The target is a Chloroflexota protein annotated as containing an acetylserotonin O-methyltransferase dimerisation domain. The site is a largely helical surface with a short, arginine-bearing loop, and the binder is an antibody Fv.

Target sequence: MSTNNGNNCHPQKDIDLDLLIFIERYATNLLKWDILTFFGHHPNNQQTAQDIALEIGRSYRAIRPELGDLAMLGILNKFDNHNQPKYQLTSNPALRSLTLKFSRGKPSVSSLQDRAFIS

Starting design: VH: EVQLVESGGGLVQPGRSLRLSCTTSGFTLSSYAMSWFRQAPGKGLEWVGFIRTKGSGGTAEYAAFVKGRFTISRDDSRSIAYLQMTSLKPEDTAVYYCSRPGENGYLFGYWGQGTLVTVSS VL: DILMTQTPLSLSVTPGQPASISCKSSQSLLLSDGDSLLYWYLQKPGQSPQLLIYEDDVRASGVPERFSGSGSGTDFTLKIRRVEAEDVGVYYCMQSLQDPPTFGQGTKVEIK

Predicted structure:
Amino acid sequence: MSTNNGNNCHPQKDIDLDLLIFIERYATNLLKWDILTFFGHHPNNQQTAQDIALEIGRSYRAIRPELGDLAMLGILNKFDNHNQPKYQLTSNPALRSLTLKFSRGKPSVSSLQDRAFIS
Amino acid sequence: EVQLVESGGGLVQPGRSLRLSCTTSGFTLSSYAMSWFRQAPGKGLEWVGFIRTKGSGGTAEYAAFVKGRFTISRDDSRSIAYLQMTSLKPEDTAVYYCSRPGENGYLFGYWGQGTLVTVSS
Amino acid sequence: DILMTQTPLSLSVTPGQPASISCKSSQSLLLSDGDSLLYWYLQKPGQSPQLLIYEDDVRASGVPERFSGSGSGTDFTLKIRRVEAEDVGVYYCMQSLQDPPTFGQGTKVEIK
């Protein structure tokens, strides 16, 4: 028997407009998608690009500029740490809630497919 | 010392299944994404797929040739990564390698010795 | 997929002489910050691949100075200043900018 009533499941056919706007603004490529998924699973973590790269299976050189872009957009906070900046998810409650939703569900937005998923 | 040891290879008939293991030591597996590659005899290297850490969603990605036949998984408590292969074909004959990122987050810095899978009647 | 094309596919070198291997990608490997994300691997006979060069020109730990990488965008070169007997094997370039990561066909280096 399904346990999807109320607080466990959101139907995949409904369009979550806030989530669509979130994806369009922040998850604009595969690397940003992976970074945001990581922070959705660790919303209180503060980590370097190198540490994040090891977990998401990407090159730290590939994700470093993407982390910078996300910090400029305000979804991540960037903290100086000599030669290795650390990144953390924003304290903004609405954006944190959307990041958690993003990382837990599979978006039904077919227009966000990139060529890595097709090939 | 970082070590990756692949096992579980062997001779198998087409259409059958086989599970490969990548036994790891010298590092905490739960902190690392893990990749699989293969190399057909006398041929070049080919990426099979990878699995992210559970802290990054625990999801895997696969090469197109896999077509749903292979599954990558991990058992962090035992320090083992797996490649489950089903519906094996002769063209899957290869040495299979697992690989871990290097210390600074560069991809494919450590490789195991490989395990040979031969798919033949 | 990004196609990686190596030339030559086979190279026979007198010990102490230089060797040069070309790798061309079907798409640019430039990152948004201007660096190129290209790797070089050596697979010695009977061994697994080992990383030689990452980010087109940075030597991995323990790699002798006689190995150097150069290039940018779509055209890359691995050079061995003075080939030694231990350098025999198959050299691969690899990109991991886009999924799937892809390798060149390999360049077999032999001593004549």

Numbering is sequential along each chain. Every structure and binding outcome described here is computed, not measured.

At the start, the heavy chain lies along target L54 to Y60, while light-chain D33, D35 and E55 form salt bridges with target R61. Each design makes one substitution in the current lead, initially the starting design, and is compared with it.

What does light-chain L31->F do in CDR-L1?

Result: Predicted binding is reduced. The leucine rests against target R61, whereas the phenylalanine lies against A62 and P65. The new contacts apparently do not make up for leaving the arginine.

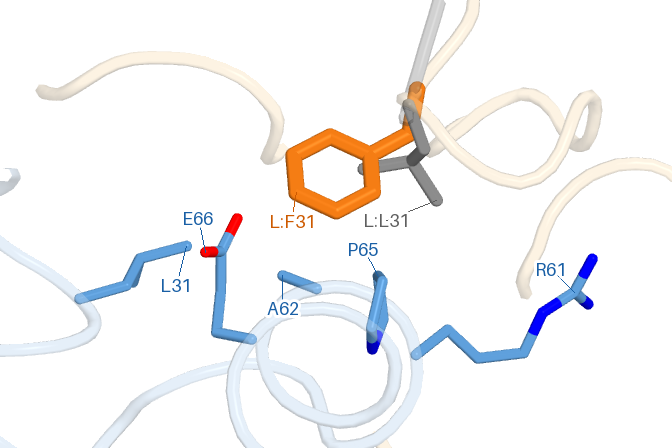
Light-chain L31->F near target R61, A62 and P65, with the old side chain gray, the new one orange and target residues blue. Here and below, any dashes link polar atoms that lie close in one sampled model; only those that persist from model to model count as bonds in the text.

How does heavy-chain N104->K fare in CDR-H3?

Result: It reduces predicted binding. Both residues only graze target Q50 and Y60, so the lysine gains no partner. Elsewhere, heavy-chain T53 loses a hydrogen bond to the target E55 backbone, and heavy-chain S56 and Y106 lose their packing with target I56 and Y60.

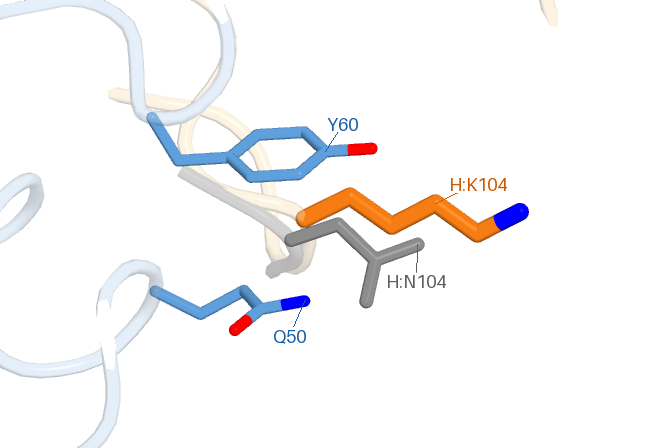
Heavy-chain N104->K near target Q50 and Y60.

What happens with heavy-chain T53->F in CDR-H2?

Result: Predicted binding is sharply reduced. The threonine nestles against target E55, hydrogen-bonding to its backbone and side chain. Phenylalanine is bulkier and has no hydroxyl, which may explain why the complex can no longer be modelled reliably.

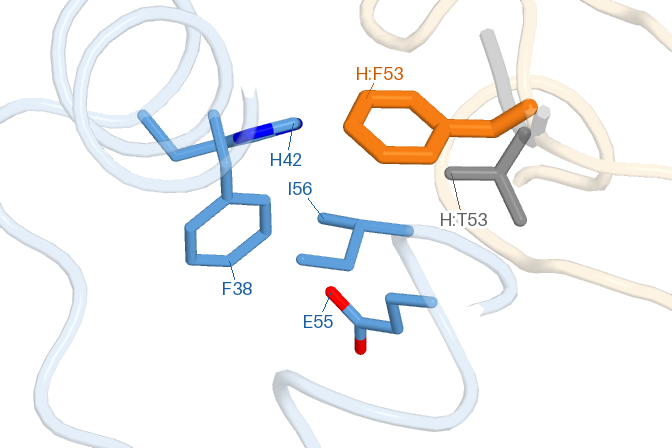
Heavy-chain T53->F near target F38, H42, E55 and I56.

What is the effect of heavy-chain G105->T in CDR-H3?

Result: Predicted binding is greatly reduced, and the binder's placement becomes uncertain. The glycine makes a backbone-to-backbone hydrogen bond with target Y60, a close approach that a branched side chain probably obstructs.

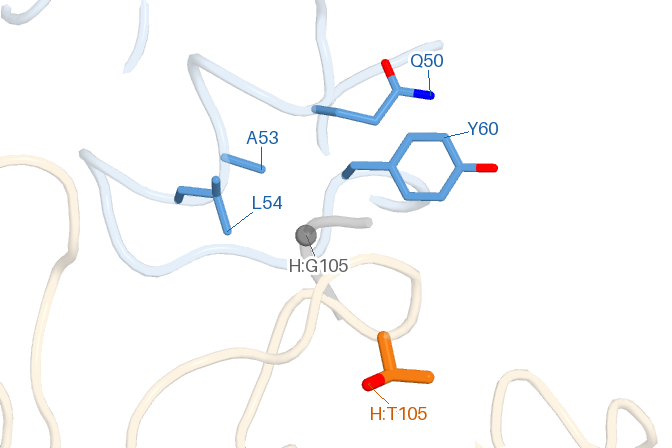
Heavy-chain G105->T, laid onto the earlier design's pose, near target A53, L54 and Y60.

What about light-chain S32->T in CDR-L1?

Result: Predicted binding is essentially unchanged, and the current lead stays. Either residue merely brushes target P65. Heavy-chain Y106 loses its packing with target Y60, at no evident cost.

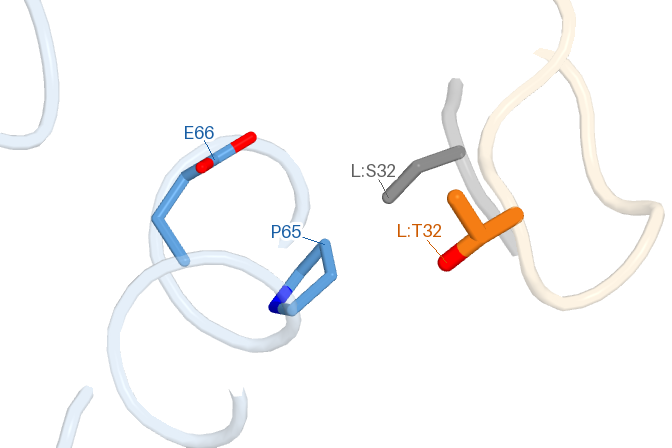
Light-chain S32->T near target P65 and E66.

What follows from heavy-chain Y106->R in CDR-H3?

Result: Predicted binding is much reduced, with no dependable model of the complex. The tyrosine leans on target Y60 and hydrogen-bonds to it. Arginine may disrupt this arrangement or bring positive charge too near target R61.

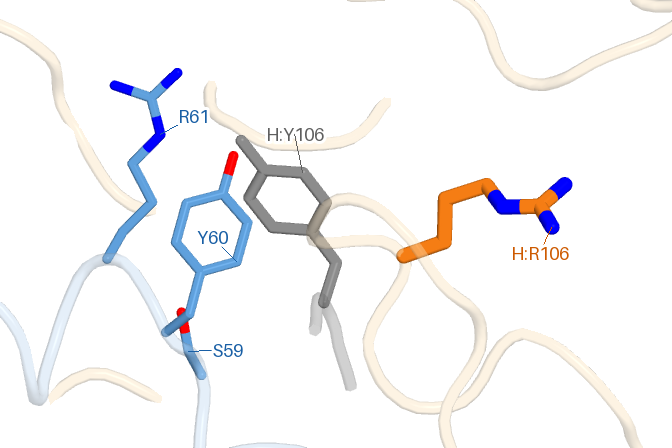
Heavy-chain Y106->R near target S59, Y60 and R61.

How does light-chain D99->Y compare in CDR-L3?

Result: It leaves predicted binding about unchanged and is not kept. A salt bridge with target R58 gives way to packing against that arginine and a hydrogen bond to the target G57 backbone. With small gains and losses elsewhere, the trade seems even.

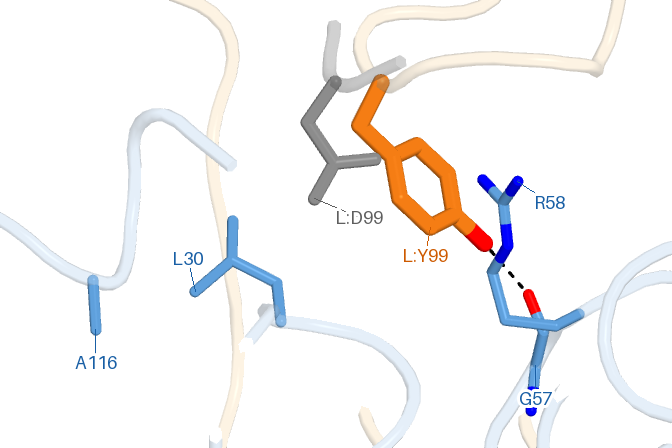
Light-chain D99->Y near target G57 and R58.

What does heavy-chain G57->S do in CDR-H2?

Result: Predicted binding is effectively unchanged, so the glycine stays. Glycine skims target H41, and serine skims T37 too. Heavy-chain S56 gains a backbone hydrogen bond to H41, while several other heavy-chain contacts lapse.

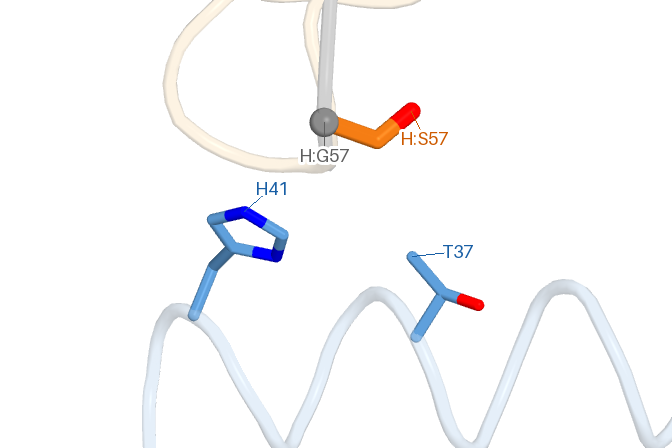
Heavy-chain G57->S near target T37 and H41.

What happens with heavy-chain R52->Y in CDR-H2?

Result: Predicted binding is strongly reduced, and no trustworthy placement emerges. The arginine forms a salt bridge with target D34 and lies along I56. Tyrosine cannot supply that charge pairing, which seems to outweigh any relief of repulsion from nearby target R58.

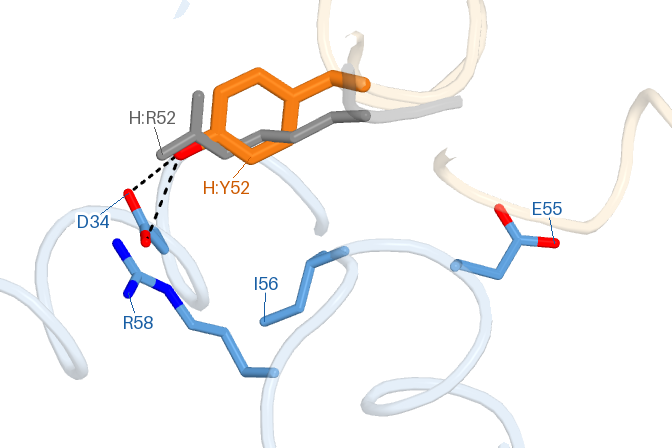
Heavy-chain R52->Y near target D34, I56 and R58.

How does heavy-chain L107->I fare in CDR-H3?

Result: The substitution reduces predicted binding. Leucine contacts target R58 and S59, but isoleucine keeps only R58, and heavy-chain Y106 loses its packing with target Y60. Branching next to the backbone may fit poorly here.

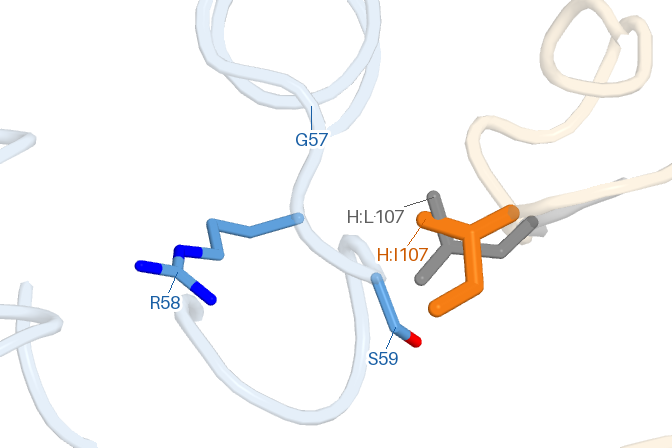
Heavy-chain L107->I near target G57, R58 and S59.

What is the effect of heavy-chain S31->R in CDR-H1?

Result: Predicted binding is improved, and this becomes the current lead. Both residues have only glancing contact with target L54 and E55. Longer-range attraction to the glutamate is conceivable, but the contacts do not explain the gain.

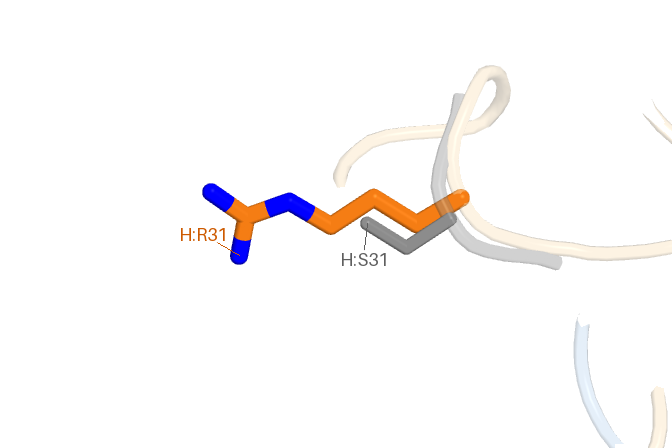
Heavy-chain S31->R, with no target residue close enough to be drawn.

What about heavy-chain S56->G in CDR-H2?

Result: It improves predicted binding and joins R31 in the current lead. The serine, by now hydrogen-bonded to target E55, gives way to a glycine that lightly brushes T37, F38, E55 and I56. Heavy-chain R52 gains a hydrogen bond to the target I56 backbone, suggesting that glycine lets the loop settle better.

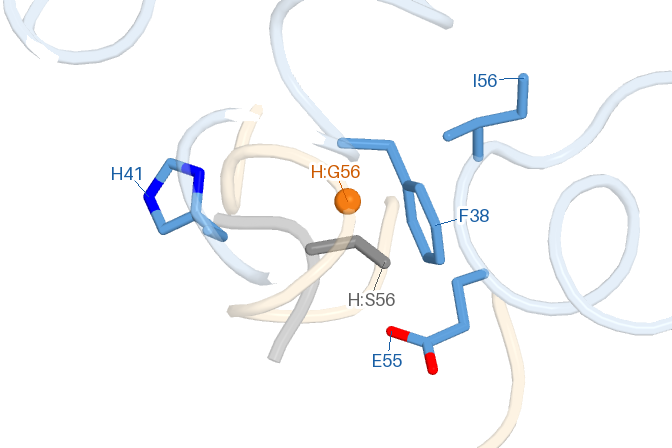
Heavy-chain S56->G near target F38, H41, E55 and I56.

What follows from heavy-chain Y106->E in CDR-H3?

Result: Predicted binding is roughly unchanged, and the tyrosine is retained. Its packing with target Y60 goes and the glutamate finds no lasting partner, though light-chain E55 gains a hydrogen bond to Y60. The ring appears dispensable in this lead, so the earlier arginine's charge or length is the likelier problem.

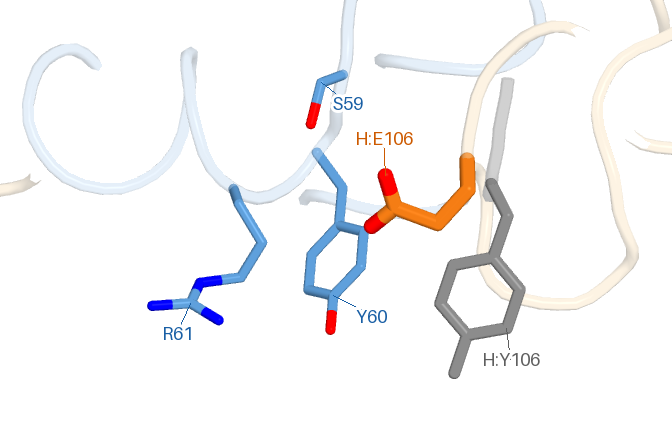
Heavy-chain Y106->E near target S59, Y60 and R61.

How does heavy-chain G57->V compare in CDR-H2?

Result: Predicted binding is steeply reduced. Valine presses against target T37 and H41, which glycine only skims, so more contact need not help. Since serine is tolerated earlier, valine's branched bulk probably crowds the helix or strains the loop.

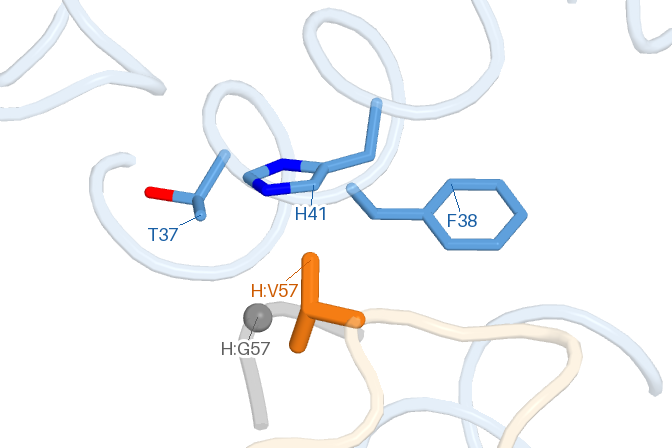
Heavy-chain G57->V near target T37, F38 and H41.

What does heavy-chain L107->R do in CDR-H3?

Result: Predicted binding is improved, and R107 enters the current lead. The arginine gives up leucine's contact with target S59, stays against R58 and adds a hydrogen bond to the target G57 backbone. That bond, which neither leucine nor isoleucine can make with its side chain, plausibly outweighs the like charge of R58.

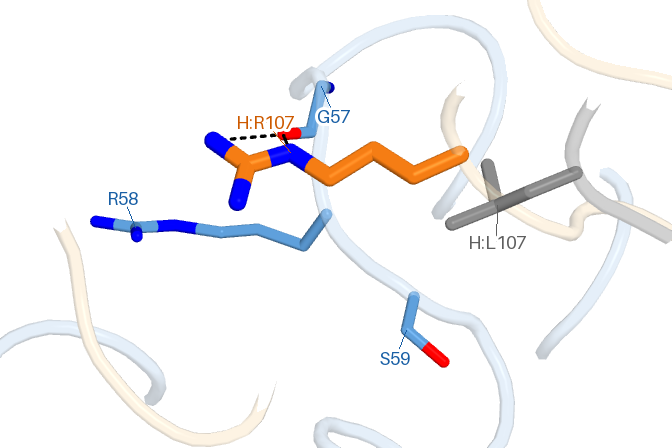
Heavy-chain L107->R near target G57, R58 and S59.

What happens with heavy-chain A33->T in CDR-H1?

Result: It greatly reduces predicted binding and leaves the docking uncertain. The alanine's backbone hydrogen-bonds to that of target L54, and even a modestly larger side chain may force them apart.

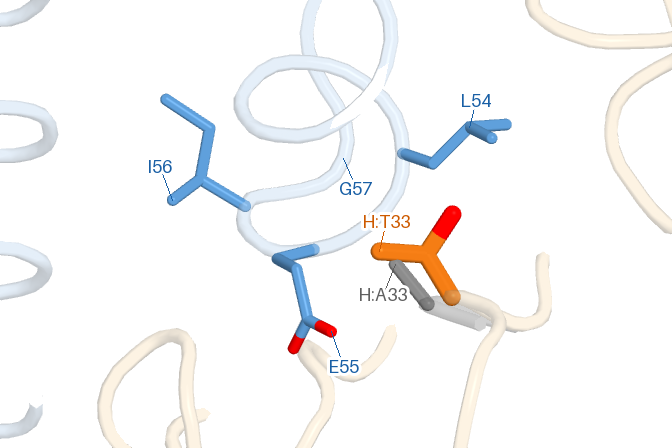
Heavy-chain A33->T near target L54, E55, I56 and G57.

How does heavy-chain A33->K fare at the same position?

Result: Predicted binding is again sharply reduced, with no reliable complex. A long, flexible side chain does no better than a short, branched one, which points to limited room beside the backbone bond to target L54.

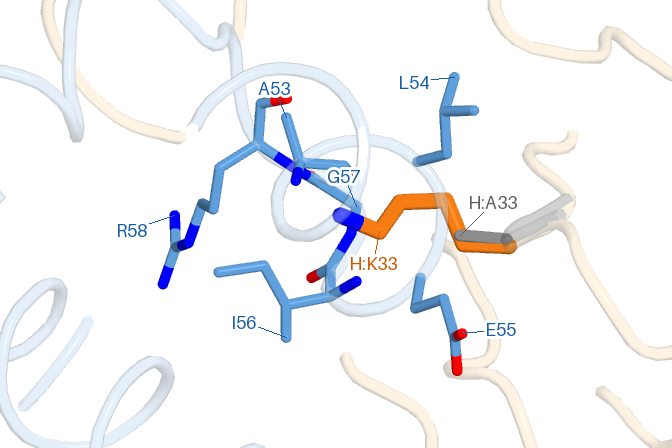
Heavy-chain A33->K, laid onto the earlier design's pose, near target L54, E55, I56 and G57.

The best design overall carries heavy-chain S31->R, S56->G and L107->R. Its predicted binding is greatly improved over the start, and its interface is modelled with confidence.

Final design: VH: EVQLVESGGGLVQPGRSLRLSCTTSGFTLSRYAMSWFRQAPGKGLEWVGFIRTKGGGGTAEYAAFVKGRFTISRDDSRSIAYLQMTSLKPEDTAVYYCSRPGENGYRFGYWGQGTLVTVSS VL: DILMTQTPLSLSVTPGQPASISCKSSQSLLLSDGDSLLYWYLQKPGQSPQLLIYEDDVRASGVPERFSGSGSGTDFTLKIRRVEAEDVGVYYCMQSLQDPPTFGQGTKVEIK

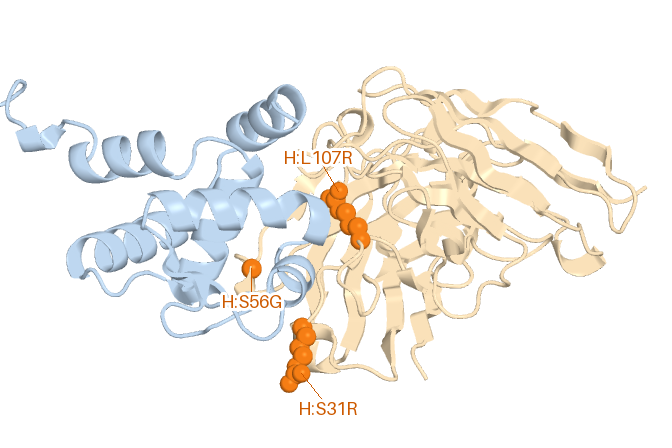
The final complex, with the target pale blue, the binder pale orange and side chains that differ from the start as orange spheres.

The predictions favor a binder that grips the target's backbone from L54 to Y60. That means small heavy-chain residues, A33 against target L54 and G105 against Y60, and a compact hydrogen-bonding T53 against target E55. Heavy-chain R52 pairs with target D34 and bonds to the I56 backbone, while heavy-chain R107 reaches the G57 backbone. Glycine is favored at heavy-chain 56, glycine or serine at 57, and arginine at 31, though why is unclear.

The target's arginines are met by acids in the final model: light-chain D33, D35 and E55 at R61, D33 also at R64, and light-chain D99 and heavy-chain E61 at R58. Of these, only D99 is varied, and tyrosine serves about as well. Leucine is preferred to phenylalanine at light-chain 31, beside target R61.

In the heavy chain, the predictions argue against larger side chains at 33 and 105, aromatic replacements at 52 and 53, branching next to the backbone at 57 and 107, and positive charge at 104 and 106.